The target was a DUF1905 domain-containing protein from Bacteroidota, possibly a single domain of it.

Target sequence: MKKEVSVILKTRLQKFDRHGEKTGWTYIEIPADLTQQLLPGNKKMFRVKGRIDEHKIAGVFLLPMGDGSFILPVNAAMRKGIHKKEGAMVEVVLQPDAKKYELNRELMECLQEEEEALAYFRSLVPSHQNYFSKWVDAAKTDATKAQRIARTIYALQHKWDYGRMMWFYKKR

Starting minibinder sequence: NITLFEFVRNLGKYAFKVMPPPLRARFKRAMKDGDVEALEKALDAFMEWAESNPDFEELLEEYFQ

All structures and outcomes described here came from computational prediction, not from laboratory measurement.

Trial 1 introduced N10→H and A15→F into the binder, and predicted affinity decreased. N10 in helix 1 had only grazed target M65, whereas H10 packed against it and hydrogen-bonded to the backbone of target P64. F15 reached target M45, which A15 had not. However, binder Y14 lost its contact with M45, and binder V36 left target T23. These losses may have outweighed the gains, and the starting design remained the parent sequence.

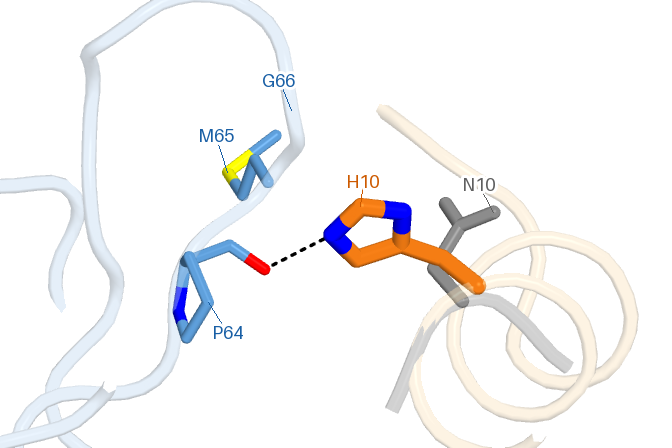
N10→H near target P64, M65 and G66, with the old side chain in gray, the new one in orange and target residues in blue. Here and below, any dashes link polar atoms that lie close in one sampled model; only those that persist from model to model count as bonds in the text.

In trial 2, D44→N in helix 3 left the ranking about the same. Asparagine kept the hydrogen bond that aspartate had made to target W25, suggesting that this contact did not need a negative charge. The replacement was not retained.

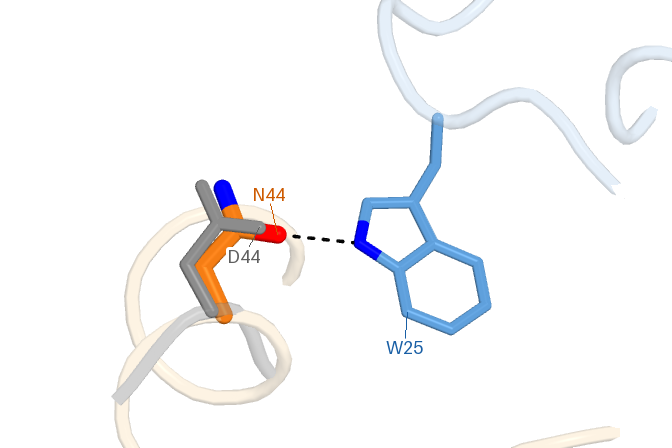
D44→N beside target W25.

Trial 3 combined F5→W, F7→I, M47→K and F56→M, and ranked far worse. The binder could not be placed reliably, so only the old contacts were informative. F5 had no consistent partner, but F7 had lain against target F16, L63, M65 and I71, M47 against target W25, L63 and P73, and F56 against target M45 and F61. Putting a charged lysine on this nonpolar surface was a plausible cause, though it was not tested alone.

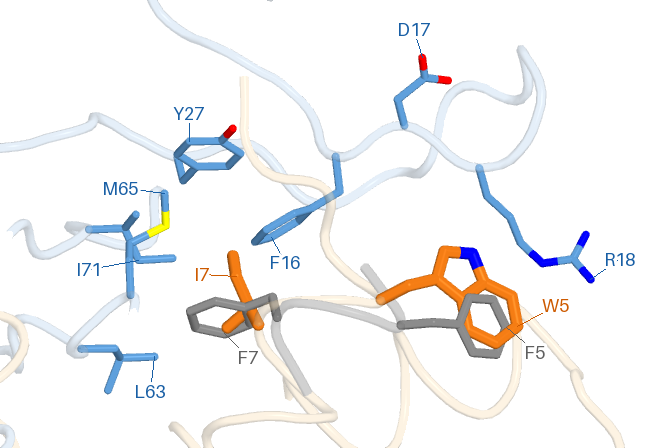
F7→I and F5→W near target F16, L63, M65 and I71, with the variant superposed on the parent pose.

The trial 4 variant, with F7→I, Y14→I, D44→L and A50→H, was a far poorer predicted binder. Its position on the target was also uncertain. It lacked the aromatic rings of F7 and of Y14, which had rested on target M45 and P64. Leucine could not supply the side-chain hydrogen bond to target W25, and histidine added bulk where A50 had met target F61. Any of these could have contributed.

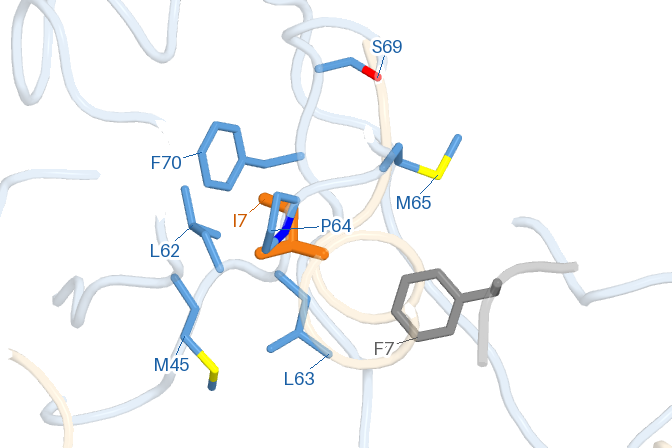
F7→I near target L63, P64 and M65, with the variant superposed on the parent pose.

With L4→E, N10→L, E51→D and S52→P in trial 5, predicted affinity fell sharply. No dependable binding arrangement emerged. L4 had packed on target F16 and E51 on target V60 and F61, while N10 and S52 had been marginal. A charge beside F16, a shorter reach at position 51 and a helix-disrupting proline were all possible liabilities.

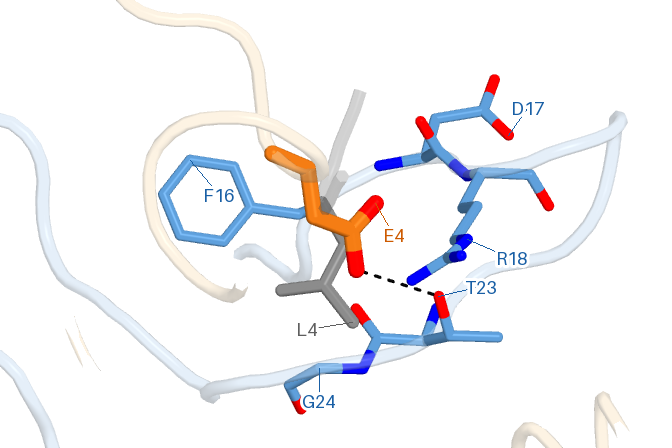
L4→E near target F16, D17 and R18.

Trial 6 made the single replacement E61→D in helix 4, and the modelled interaction got stronger. The glutamate had no persistent target contact, but the aspartate formed a salt bridge with target K44. The shorter side chain probably held the same charge in a better position for the lysine. This variant became the parent sequence.

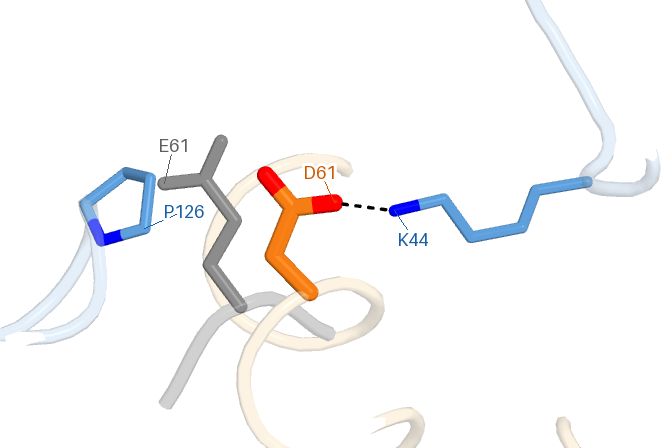
E61→D near target K44 and P126, with the previous binder superposed on the new pose.

In trial 7, L59→M and F64→Y produced no appreciable change in predicted affinity. Position 59 lost a faint contact with target S127, and position 64 exchanged packing on target K44 for a backbone hydrogen bond to it. Binder L60 shifted from target M45 to K44, and binder Y14 also left M45. The changes appeared to balance, and neither replacement was kept.

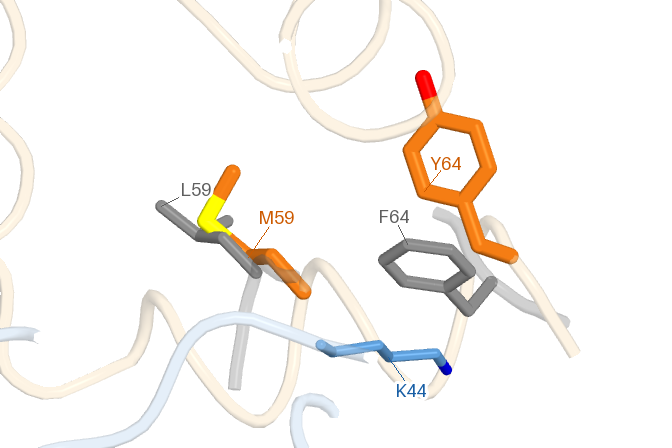
F64→Y and L59→M, shown with target K44.

Trial 8 paired A50→K with L60→F and ranked far worse. The binder shifted on the target. K50 still touched target F61 but traded a backbone hydrogen bond to target R47 for a bond to the backbone of target G59. L60 had packed on target M45, whereas F60 only brushed target K44, and binder F46 lost M45 as well. The larger side chains may have displaced the binder from this methionine.

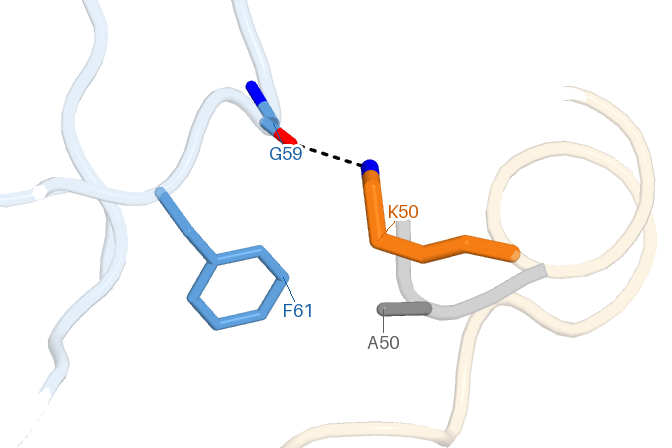
A50→K beside target G59 and F61.

N10→H and D61→E, in trial 9, gave a poorer predicted binder. H10 lost the hydrogen bond that N10 made to the target P64 backbone in this parent, and the return to glutamate removed the salt bridge with target K44. The result agreed with the benefit of aspartate in trial 6, although the histidine may have added to the decline.

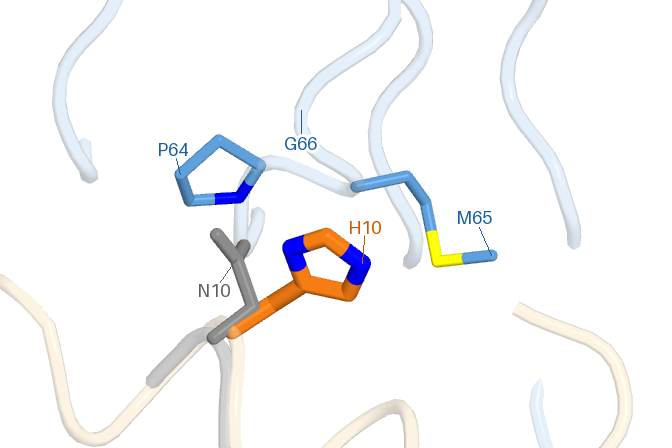
N10→H near target P64, M65 and G66.

Predicted affinity increased in trial 10, which introduced N53→Q and F56→L. Q53, in the loop before helix 4, kept the backbone hydrogen bond to target R47 and added a hydrogen bond to target K134, plausibly through its longer reach. L56 packed on target M45 and F61 as phenylalanine had. Binder P54 gained contacts with target Y101 and K134, and binder D55 with Y101. Closer engagement of the loop may explain the gain, but the replacements were not tested separately. Both entered the parent sequence.

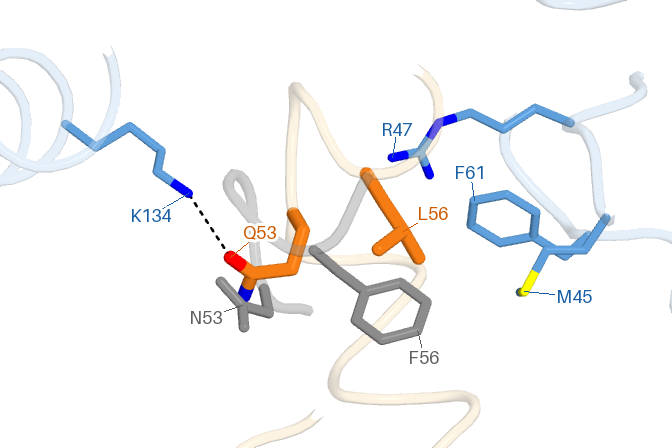
F56→L and N53→Q with target M45, R47, F61 and K134.

Trial 11 combined F7→Y, D44→N, L59→K and E62→Q, and the modelled interaction became much weaker. Y7 kept most of its hydrophobic partners but lost target M65. N44 no longer hydrogen-bonded to target W25, and K59 had no stable contact. E62 had hydrogen-bonded to the side chain and backbone of target S127, and Q62 lost these bonds. Since D44→N had been neutral alone, suspicion fell more on the others, including the loss of charge at position 62.

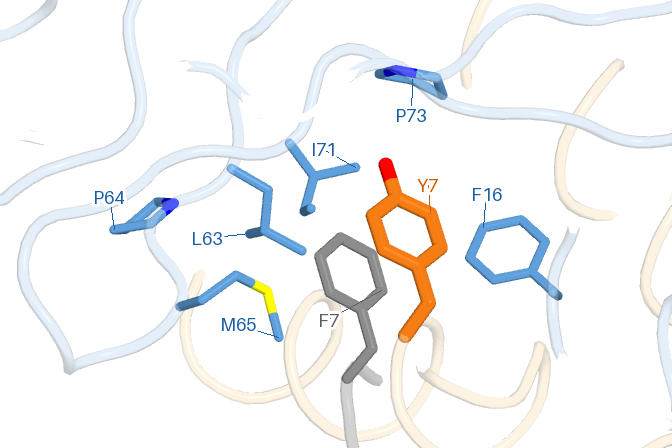
F7→Y near target F16, L63, M65 and I71.

In trial 12, E51→I and L60→V ranked far worse than the parent sequence. I51 retained the backbone hydrogen bond to target R47 and the contact with target V60, but lost target F61. The shorter V60 of the binder no longer reached target M45, and binder E40 came away from target T23 and W25. As in trial 8, replacing L60 coincided with the loss of M45, though neither trial isolated its effect.

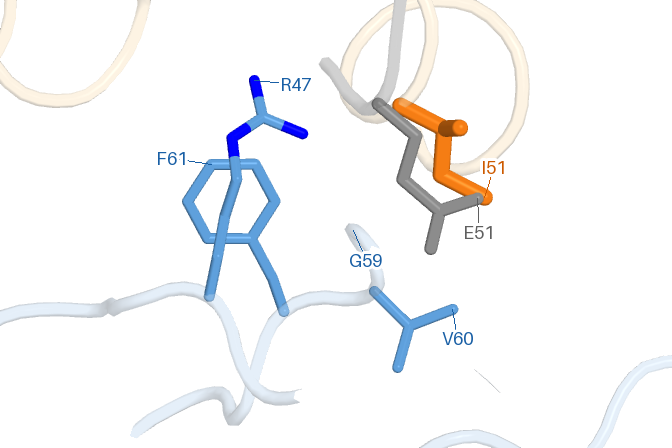
E51→I near target R47, V60 and F61.

Trial 13 tested E6→D, and predicted affinity was essentially unchanged. Neither residue at this helix 1 position made lasting contact with the target, which probably explained the tolerance. The parent sequence stayed as it was.

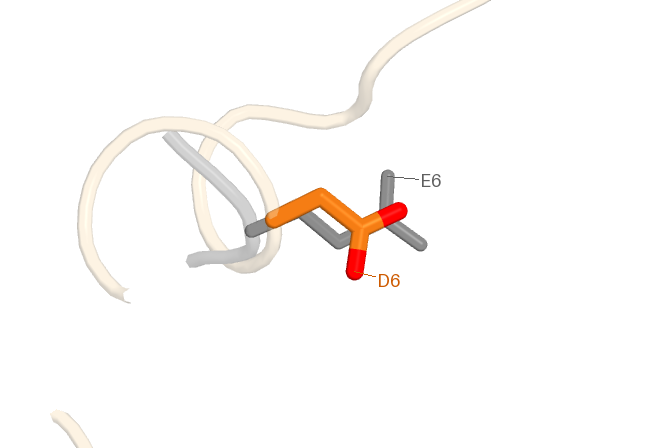
E6→D, with no target residue close enough to be drawn.

L4→Y and E40→K made the trial 14 variant a much poorer predicted binder. Y4 stayed on target F16 and also touched target G24. E40 had packed on target T23 and W25 and hydrogen-bonded to the backbone of G24 and W25, whereas K40 only skimmed G24. A lysine side chain cannot accept hydrogen bonds from backbone amides, which offered a likely explanation, although the tyrosine may also have crowded the site.

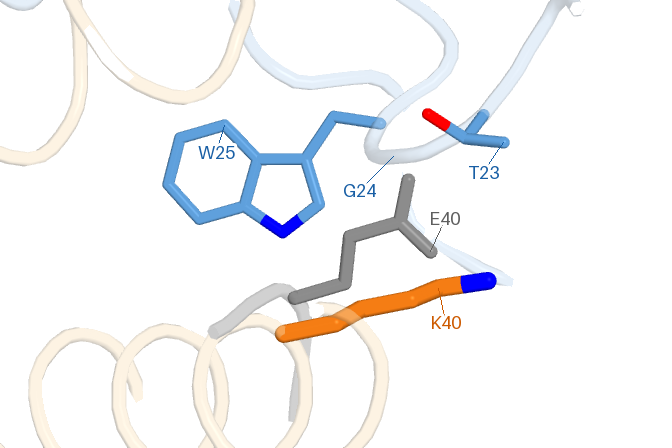
E40→K beside target T23, G24 and W25.

In trial 15, F7→L ranked about level with the parent sequence. Leucine gave up target M65 but still packed on target F16, L63 and I71. An aromatic ring therefore seemed unnecessary at this hydrophobic patch, but with no gain the replacement was not carried forward.

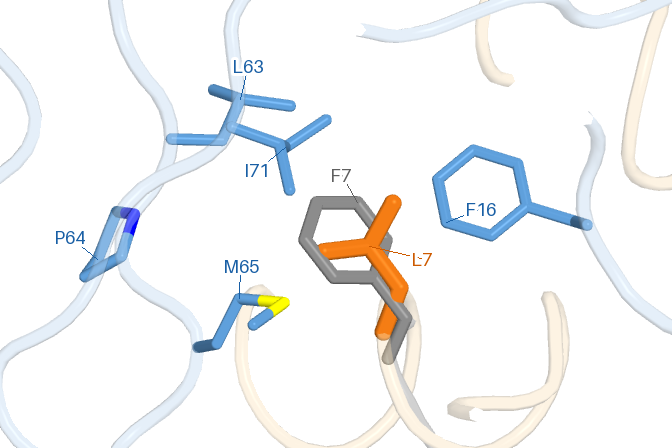
F7→L near target F16, L63, M65 and I71.

Trial 16 introduced N10→E, V36→Q, E58→Q and F64→Y, and the variant ranked better. E10 settled against target M65 and G66, which N10 had touched only lightly. Q36 in helix 3 hydrogen-bonded to target H19, where valine had offered only faint contacts with target E21 and T23. Q58 preserved the packing on target P126 and the hydrogen bond to target N130, and Y64 stayed on target K44. The new contacts pointed to positions 10 and 36, but neither was isolated. All four replacements entered the parent sequence.

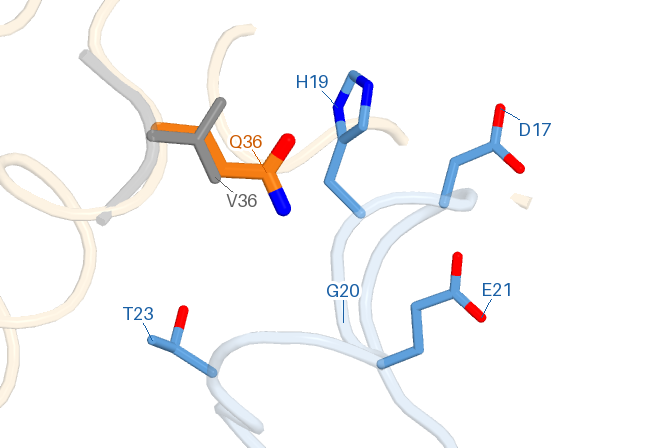
V36→Q near target H19, E21 and T23.

With I2→T, D44→W, E51→I and Q53→K in trial 17, predicted affinity dropped steeply. The binder had no well-defined placement. I2 had packed on target F16 and M65, D44 had hydrogen-bonded to target W25, and E51 to the backbone of target F61. Lysine at position 53 put a positive charge where glutamine had bonded to target K134. Repulsion there was one of several possible causes.

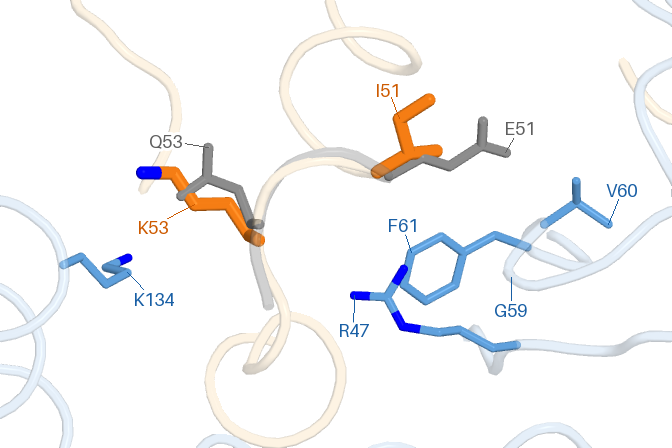
E51→I and Q53→K near target R47, V60, F61 and K134, with the variant superposed on the parent pose.

Trial 18 paired L43→I with E62→L, and the modelled interaction weakened greatly. I43 still packed on target W25, but L62 lost the hydrogen bonds to target S127 and made only glancing contact with target Y162. Binder Q53 and P54 also lost target K134, and P54 left target Y101. Together with trial 11, this suggested that E62 helped anchor helix 4 and the preceding loop.

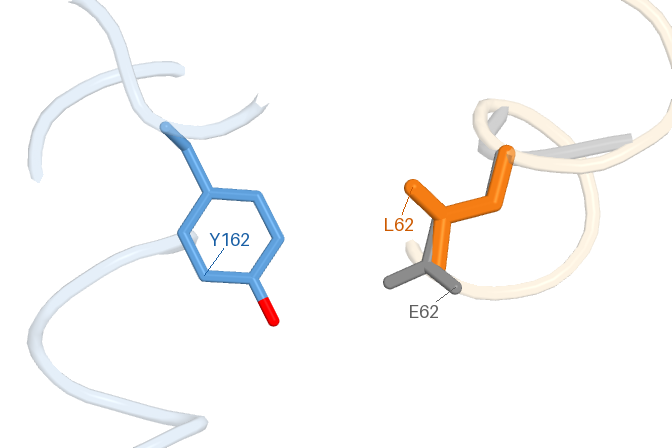
E62→L near target Y162, with the previous binder superposed on the new pose.

In trial 19, L4→S, Q36→K, A50→L and E57→R ranked far worse. No reliable complex was predicted. The replacements removed the leucine on target F16 and the glutamine bonded to target H19, and enlarged the side chain against target F61. E57 had packed on F61 and formed a salt bridge with target R47, so an arginine there may have been repelled. The individual contributions could not be separated.

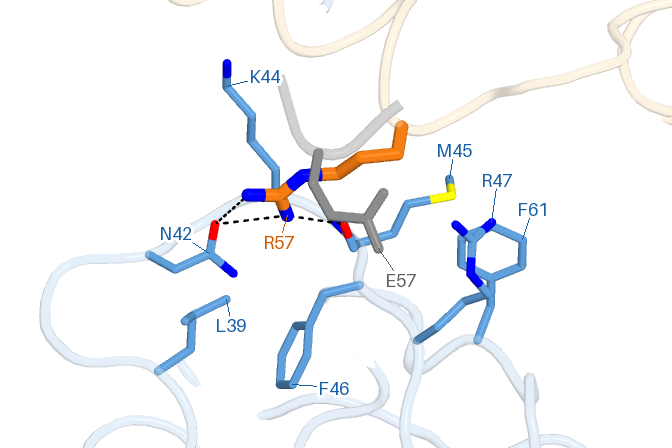
E57→R near target K44, R47 and F61.

The best design was the parent sequence established in trial 16, carrying N10→E, V36→Q, N53→Q, F56→L, E58→Q, E61→D and F64→Y. It ranked far better than the starting design, and its interface was predicted with confidence.

Final sequence: NITLFEFVRELGKYAFKVMPPPLRARFKRAMKDGDQEALEKALDAFMEWAESQPDLEQLLDEYYQ

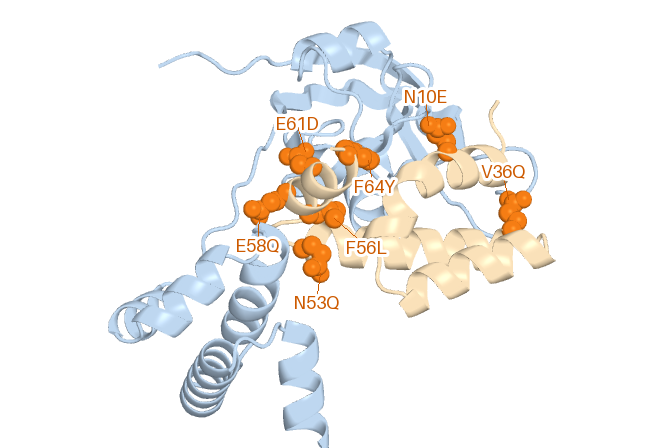
The final complex, with the target in pale blue, the binder in pale orange and side chains that differ from the start as orange spheres.

Overall, the predictions favored a hydrophobic center bordered by well-placed acidic and polar side chains. Binder I2, L4 and F7 covered the patch around target F16, with leucine also tolerated at position 7. Binder L43 and M47 lay on target W25, F46 and L60 on target M45, and the small A50 and L56 on target F61.

Around this center, the predictions favored acids facing the target's basic residues: D61 with target K44, E57 with target R47 and D55 with target K134. Of these, only the preference for aspartate over glutamate at position 61 was shown by a single replacement. Binder E40 sat against target T23 and W25, and E10 against target M65 and G66. Hydrogen bonds linked binder E51 to the target F61 backbone, E62 to target S127, and aspartate or asparagine at position 44 to target W25. Glutamines at 36, 53 and 58 reached target H19, K134 and N130, respectively.

The predictions disfavored variants with positive charges at binder positions 40, 47, 50, 53 or 57, with larger residues at 50, or with replacements of L4, E51, L60 or E62. All of these came in combination with other replacements, so they marked changes to avoid as a precaution, without establishing any one as the cause.